Tuning a helical minibinder against GreB

The starting design is a 63-residue minibinder that lays two helices against the transcription elongation factor GreB.

Target sequence: MTKSNYITRDGWVALDRELKFLWKEERPQVTQAVSDAAALGDRSENAEYIYGKKRLREIDRRVRFLSKRLEVLQIIDYHPKQEGKIFFGAWVTLEDELGEEKSYRIVGCDEFDPAKNWISIDSPVARALIGKKVDDEIKVNTPSGLLTLYVNRIWYEK

Starting binder: QNYKYLDAIIQALDAIDQVDDEEDKEELEEKFQDIVDAAKKGDDEELEEAIEEFFQLAREIQQ

The predicted pose of the binder on its target:
């Protein structure tokens, strides 16, 4: 799946922090735990040894992934010319056909988080929102027909 | 309660968009319809169940 390379500044910092934590703190700790478990003399039945080695592989895979992403990610900061239109980094209040409202932030695919109401710029709804203004409606194709959403508010964190 | 439908639809569309296998996509699309149907009925218990079933299937497909 093709991913965009846009990210917020805070998102970039968070990924960099995760990379540094994995490499400088967690990996050495897990490496030591595996070494300690190996010293017990019955490695094949030691859950700490088995899970520790699995965790090391997961860490190494994640470190490689983050390293590559951080090299190509482009931080997109607020610009005054964005005001009044939906672009990367916008908060948008959406209203559905049932009359319910909720606000979402459009962010990069490496940082989106449903619990924070952050949606990926690569997602179908976010793609339909780009370039729209307050009071616009969007129609998104879904398996169940057209989804209509209304743009009630747009703002940016500066 | 009310925020569950909009959240679910936004996330479900993203999940369907990421699936490459047509058979898996069709299964998710069927469960997506269940979410929409439950929301239009106004049945909050049915809606919550439909959302749960959709994302359970989505997680199984992504493994």
């Amino acid at each position: 799946m093709t991913k965009s390379n846009y990210i917020t500044r805070d998102g970039w910092v968070a990924l960099d922090r995760e990379l540094k934590f994995l490499w400088k703190e967690e990996r050495p700790q897990v490496t030591q735990a595996v070494s300690d478990a190996a010293a017990l003399g019955d490695r094949s039945e030691n859950a700490e040894y088995i899970y520790g080695k699995k965790r090391l592989r997961e860490i190494d895979r994640r470190v490689r992934f983050l390293s590559k992403r951080l090299e190509v990610l482009q931080i997109i900061d607020y610009h005054p010319k964005q005001e009044g239109k939906i672009f990367f980094g916008a908060w948008v209040t959406l209203e559905d056909e049932l009359g319910e409202e909720k606000s979402y932030r459009i962010v990069g695919c490496d940082e989106f988080d449903p619990a924070k109401n952050w949606i990926s710029i690569d997602s179908p709804v976010a793609r339909a929102l780009i370039g729209k203004k307050v009071d616009d409606e969007i129609k998104v194709n879904t398996p169940s027909g057209l989804l209509t959403l209304y743009v009630n508010r747009i703002w940016y964190e500066k | 309660q009310n925020y569950k439908y909009l959240d679910a639809i936004i996330q479900a569309l993203d999940a369907i968009d990421q699936v490459d296998d047509e058979e898996d996509k069709e299964e998710l699309e069927e469960k997506f319809q269940d979410i929409v149907d439950a929301a239009k009925k106004g049945d909050d218990e049915e809606l919550e169940e439909a959302i749960e079933e959709f994302f359970q299937l989505a997680r199984e497909i992504q493994q």

All structures and binding changes here are computed, and none has been checked by experiment.

The binder's first helix supplies most of the interface. Its Leu6 and Ile10 rest on GreB's Tyr104, with Ile10 also reaching target Val125, while its Leu13 meets target Pro124 and Thr142. Binder Asp7 forms a salt bridge with GreB's Lys102 and a hydrogen bond to Tyr104, and binder Asp17 pairs with GreB's Arg127. From the second helix, Glu29, Phe32, Gln33 and Val36 cover the target loop from Thr142 to Ser144.

Each step mutates the best binder so far, called the reference, and is compared with it.

1. For the L13I, A39G variant, predicted affinity declines. Ile13 keeps leucine's contacts with target Pro124 and Thr142, but Gly39 gives up a faint touch on target Leu98, and binder Leu6 leaves GreB's Tyr104. Both new residues favor helices less than the old ones, which may contribute.

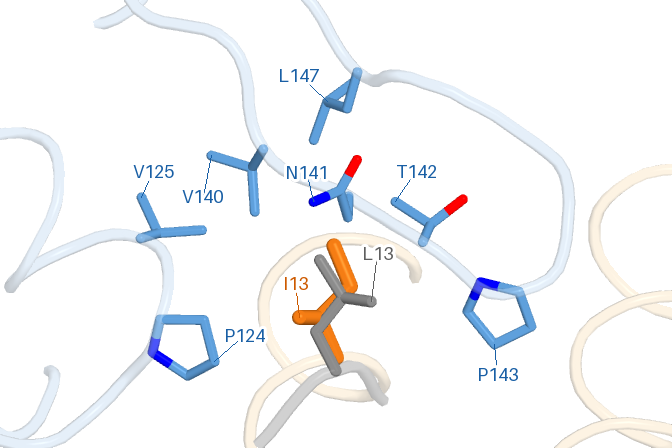
L13I beside target Pro124 and Thr142, with the old side chain gray, the new one orange and target residues blue. Only one of the repeated predictions is pictured each time, with dashes for its possible hydrogen bonds; a bond that most other predictions lack is treated as absent in the text.

2. Given D7R, I16N and E29A, modelled binding drops. Arg7 finds hydrogen bonds to GreB's Tyr104 and Asn117, but puts a positive charge beside Lys102, the former salt-bridge partner. Repulsion is a plausible cause, although binder Leu13 and Val36 also lose packing. Positions 16 and 29 keep their contacts with target Pro143.

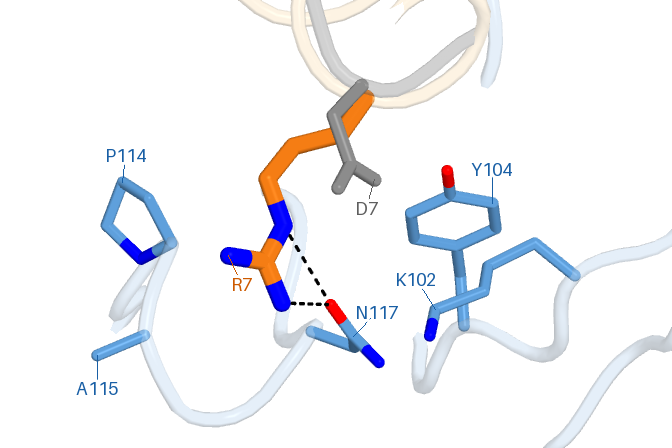
D7R near target Lys102, Tyr104 and Asn117.

3. With Q11N, E29F and V36I, predicted binding appears greatly diminished. The original residues sit against GreB's Pro114, Pro143 and Ser144, respectively. The variant cannot be placed reliably, so there are no new contacts to show which mutation matters.

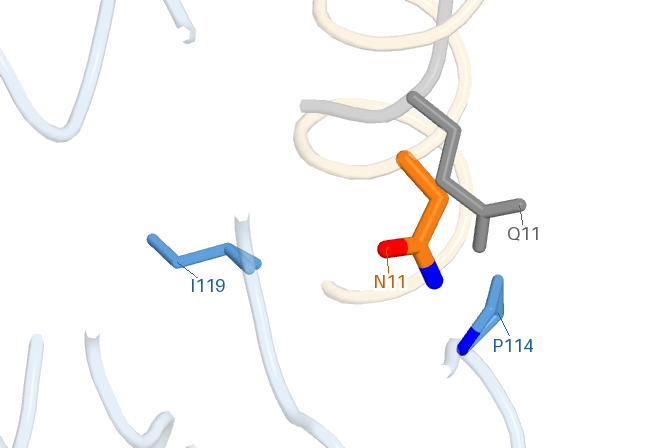
Q11N near target Pro114 and Ile119.

4. L6F with D17P is predicted to be much looser than the reference. No dependable pose emerges to replace Leu6's packing on target Tyr104 or Asp17's bridge to target Arg127. Proline lacks a backbone NH and could disrupt the first helix.

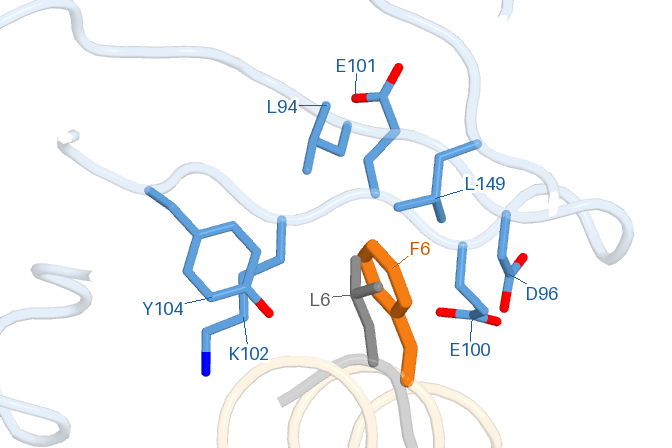
L6F among target Leu94, Lys102 and Tyr104.

5. For Y3F, I10V and A39I together, computed affinity declines. Val10 still touches GreB's Tyr104 and Val125, but Phe3 trades packing on target Lys102 for a graze of Glu100, and Ile39 finds no lasting partner. The binder also loses Asp7's salt bridge and Leu6's contact with target Tyr104.

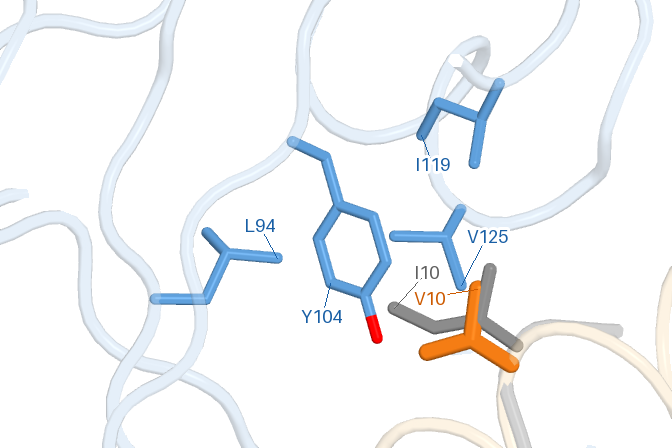
I10V facing target Tyr104 and Val125.

6. Given L6V and D7E, expected binding drops sharply, and the binder's placement becomes uncertain. Both original residues lean on GreB's Tyr104. Shortening one and lengthening the other may spoil that fit, even with the negative charge preserved.

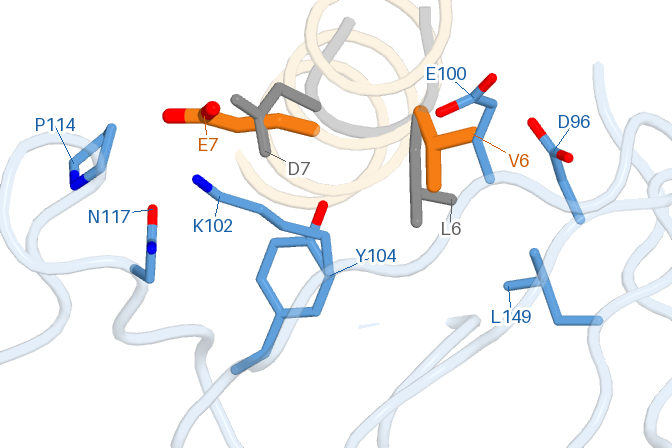
L6V and D7E near target Lys102 and Tyr104.

7. In the presence of I10E and F32H, modelled binding appears far weaker, with no convincing pose. Glutamate would bring charge to the hydrophobic patch at target Tyr104 and Val125, while histidine offers GreB's Thr142 loop a smaller, more polar ring. Either could be costly.

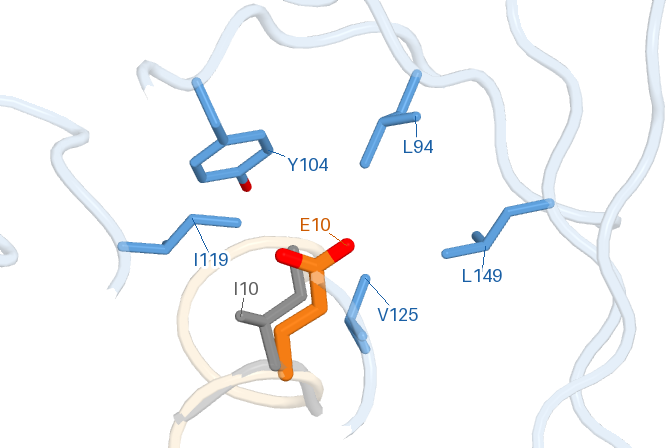
I10E overlaid on the reference pose, by target Tyr104 and Val125.

8. L13K, D17P and F32V are computed to bind much more loosely than the reference. No reliable complex results. Likely liabilities include charge where Leu13 meets target Pro124, a helical proline replacing the salt bridge to target Arg127, and less coverage of GreB's Thr142 loop.

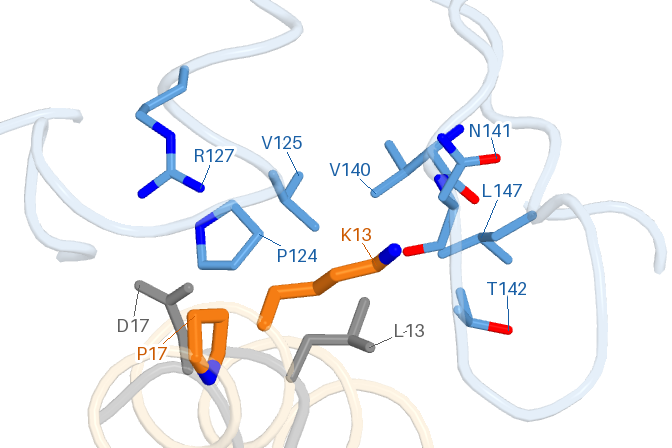
L13K and D17P overlaid on the reference pose, by target Pro124, Arg127 and Thr142.

9. For the L6M, D17V variant, predicted affinity holds about steady. Met6 moves from GreB's Tyr104 to Asp96, Lys102 and Leu149, and Val17 exchanges the target's Pro124 and Arg127 for Asp122 and Ser123. New packing here and elsewhere may offset the lost salt bridge. Neither mutation is kept.

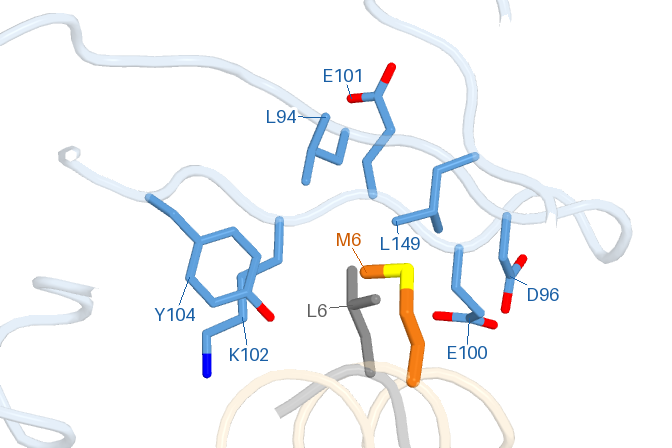
L6M among target Asp96, Lys102, Tyr104 and Leu149.

10. Given Y3H, I9Y and A39V, computed binding falls steeply. In the reference, Tyr3 lies on target Lys102, Ile9 lies on target Leu147, and Ala39 skims target Leu98. Tyr9 might crowd the interface, but there is no trustworthy pose to check.

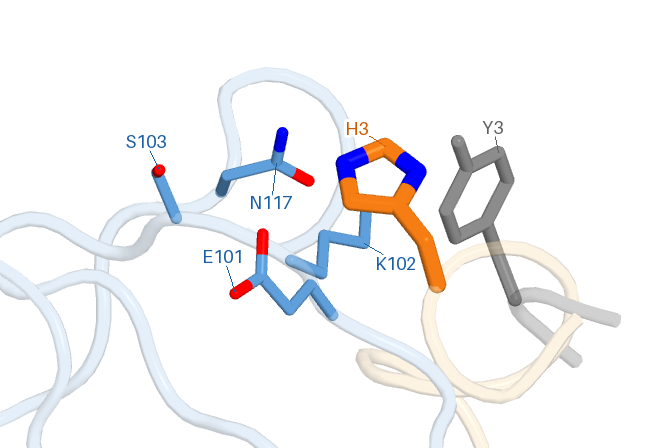
Y3H overlaid on the reference pose, near target Glu101 and Lys102.

11. With N2F, I10T and E29L, predicted binding appears severely diminished, and the docking is unresolved. Asn2 only brushes target Glu100 in the reference, and Glu29 rests on target Pro143. Threonine's hydroxyl may be unwelcome where Ile10 meets GreB's Tyr104 and Val125.

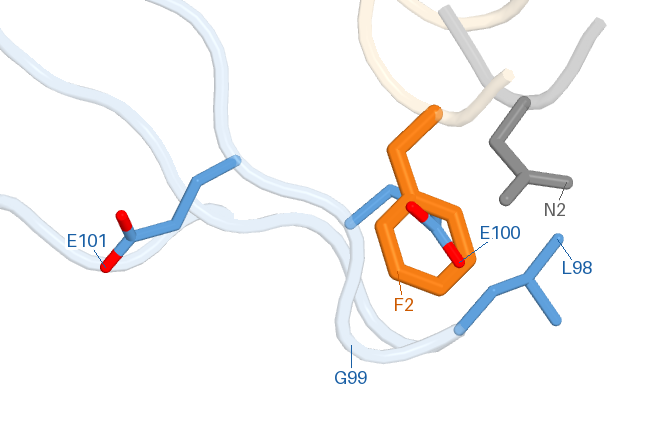
N2F overlaid on the reference pose, near target Leu98 and Glu100.

12. L6Y, D17V and F32M come out far looser than the reference in the prediction, with no settled placement. Since D17V is tolerated alongside L6M, suspicion falls more on a bulky Tyr6 beside target Tyr104, or on removing the ring that covers GreB's Thr142 loop.

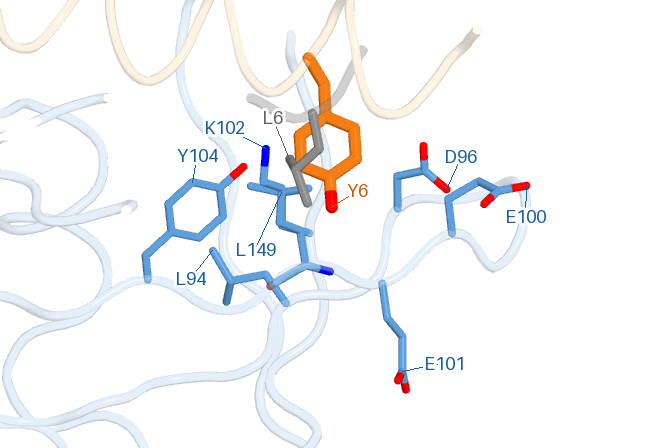
L6Y among target Leu94, Lys102 and Tyr104.

13. For N2Y, Y3I and Q18V, modelled affinity declines. The binder shifts, and none of the new residues holds a contact. Losing Tyr3's packing on target Lys102 may matter more than losing the light touches on GreB's Glu100 and Met1. The starting design remains the reference.

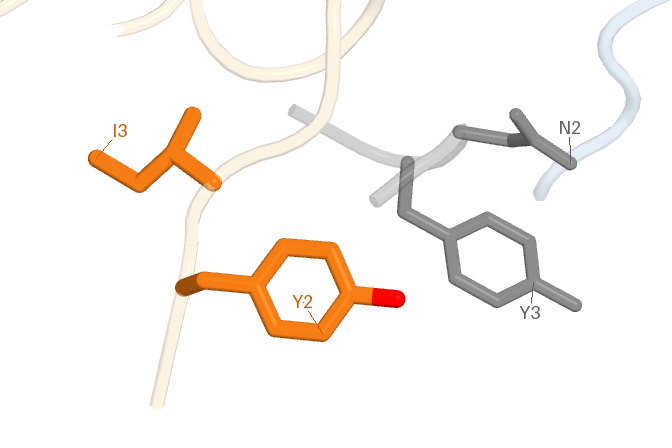
N2Y and Y3I, with the old binder overlaid on the new pose and no target residue close enough to draw.

14. Given I10V and F32Y, predicted binding rises greatly, and this becomes the reference. Val10 keeps target Tyr104 and Val125, and Tyr32 keeps target Thr142, Pro143 and Ser144. Binder Leu6 moves from GreB's Tyr104 to Glu101 and Lys102, while binder Asp7 loses its salt bridge. Tyrosine may suit the partly polar loop by adding a hydroxyl to the ring, but the contacts do not explain so large a gain, and neither mutation is tested alone.

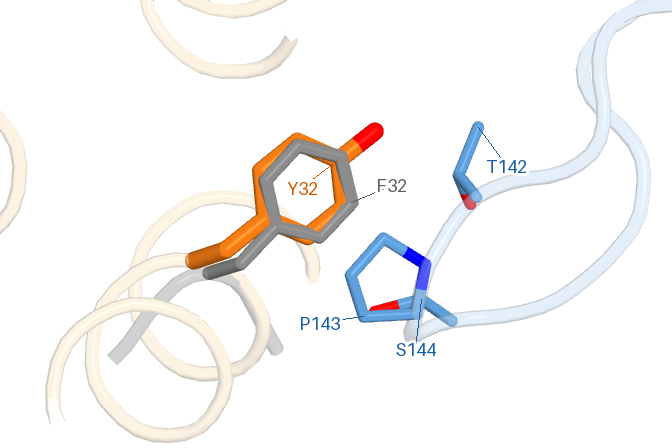
F32Y against target Thr142, Pro143 and Ser144.

15. In the presence of Y3H and Y32I, computed binding appears much weaker, leaving no credible pose. In the reference, Tyr3 makes a backbone hydrogen bond with target Glu100, and Tyr32 spans GreB's Thr142 loop. Isoleucine probably cannot replace a flat ring against that loop's proline.

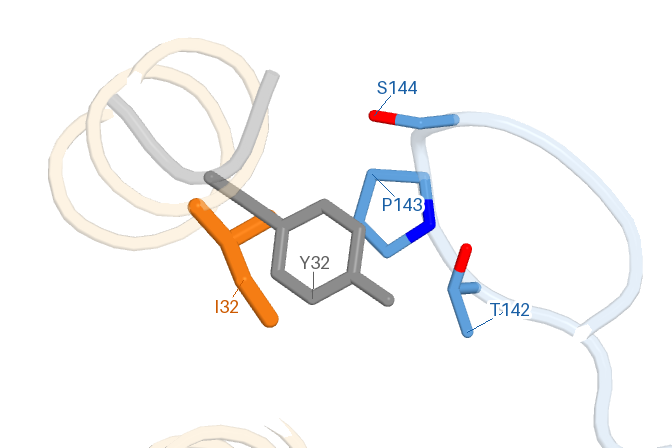
Y32I beside target Thr142, Pro143 and Ser144.

16. D17Y with E29Y is expected to be far looser than the reference, and its position on GreB is unclear. Large rings replace the acids that meet target Pro124, Arg127 and Pro143. Crowding may be involved, since step 9 gives up the same salt bridge at little net cost.

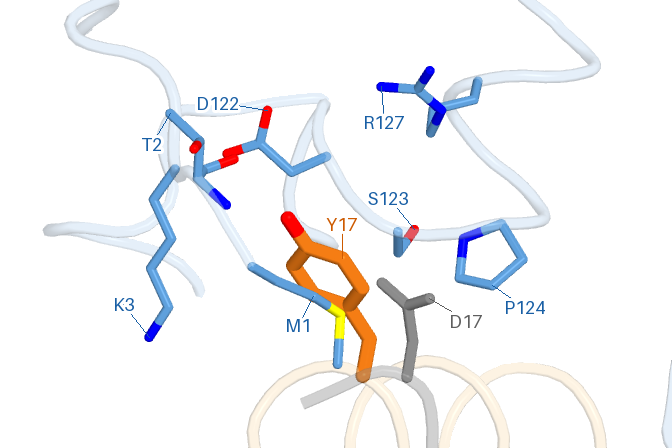
D17Y near target Ser123, Pro124 and Arg127.

17. For K4N, D14A and Q33R, predicted affinity improves, and all three carry forward. Where Lys4 only grazes target Glu100, Asn4 hydrogen-bonds to the backbone of target Glu101. Ala14 retains just a light touch on GreB's Ser123, and Arg33 swaps a hydrogen bond to target Ser144 for packing on Pro143. Binder Leu6 gains target Leu94, while binder Leu13 loses target Pro124. Better anchoring along GreB's strand may help, though the mutations' effects cannot be separated.

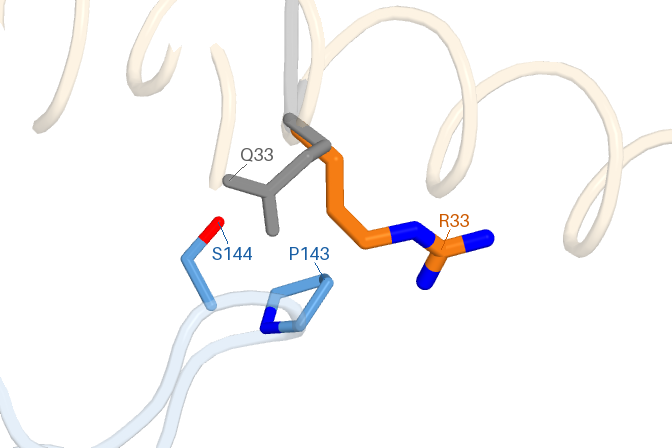
Q33R beside target Pro143 and Ser144.

18. Given L13Y and Y32I, modelled binding drops heavily, with no reliable placement, and both are discarded. Binder Leu13 and Tyr32 both contact target Thr142, so adding a ring at one position apparently does not make up for removing it at the other.

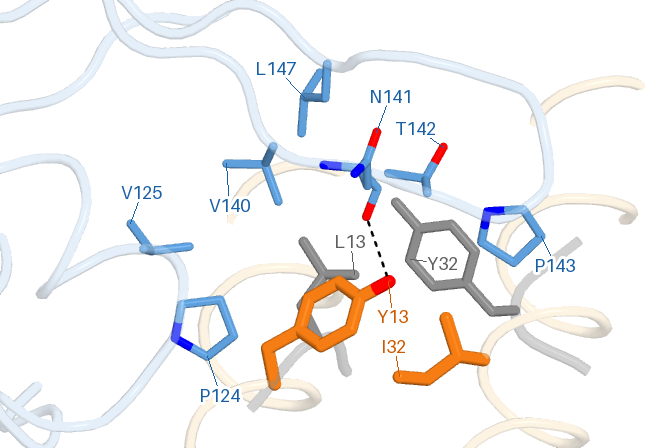
L13Y and Y32I around target Pro124, Thr142 and Pro143.

The best design comes from step 17. It carries K4N, I10V, D14A, F32Y and Q33R, has a confidently modelled interface, and is predicted to bind far better than the start.

Final binder: QNYNYLDAIVQALAAIDQVDDEEDKEELEEKYRDIVDAAKKGDDEELEEAIEEFFQLAREIQQ

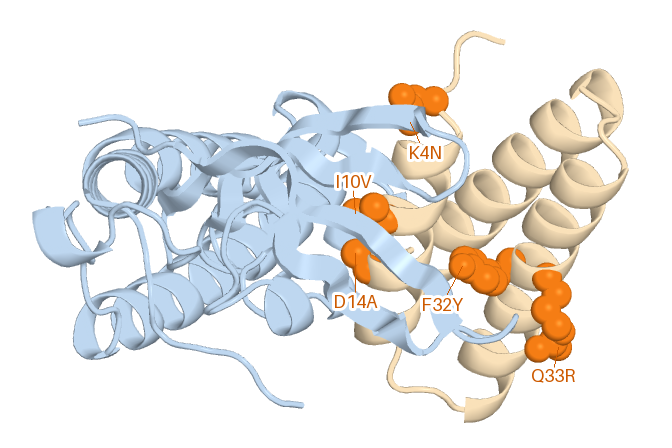
The final complex, with GreB pale blue, the binder pale orange and side chains that differ from the start as orange spheres.

So what does GreB want? Along its strand from Glu100 to Tyr104, the predictions favor hydrogen bonds backed by nonpolar packing. On the binder, that means Asn4, backbone hydrogen bonds at Tyr5 and Leu6, and a short acid at 7 bonded to target Tyr104. Position 6 accepts leucine or methionine, whereas variants with valine or an aromatic ring fare badly.

In the middle of the interface, they favor modest aliphatic residues on the binder: valine or isoleucine at 10 and leucine at 13. Asp17 suits target Arg127, although valine is tolerated in one combination. At GreB's Thr142 loop, they favor a six-membered aromatic ring at binder position 32, tyrosine in the best design, flanked by Glu29, Arg33 and Val36.

The predictions disfavor binder variants with positive charge at 7, polar residues at 10, lysine or tyrosine at 13, proline or tyrosine at 17, large hydrophobic residues at 29, or no ring at 32. Every step combines mutations, so these preferences are inferences from the combinations tried.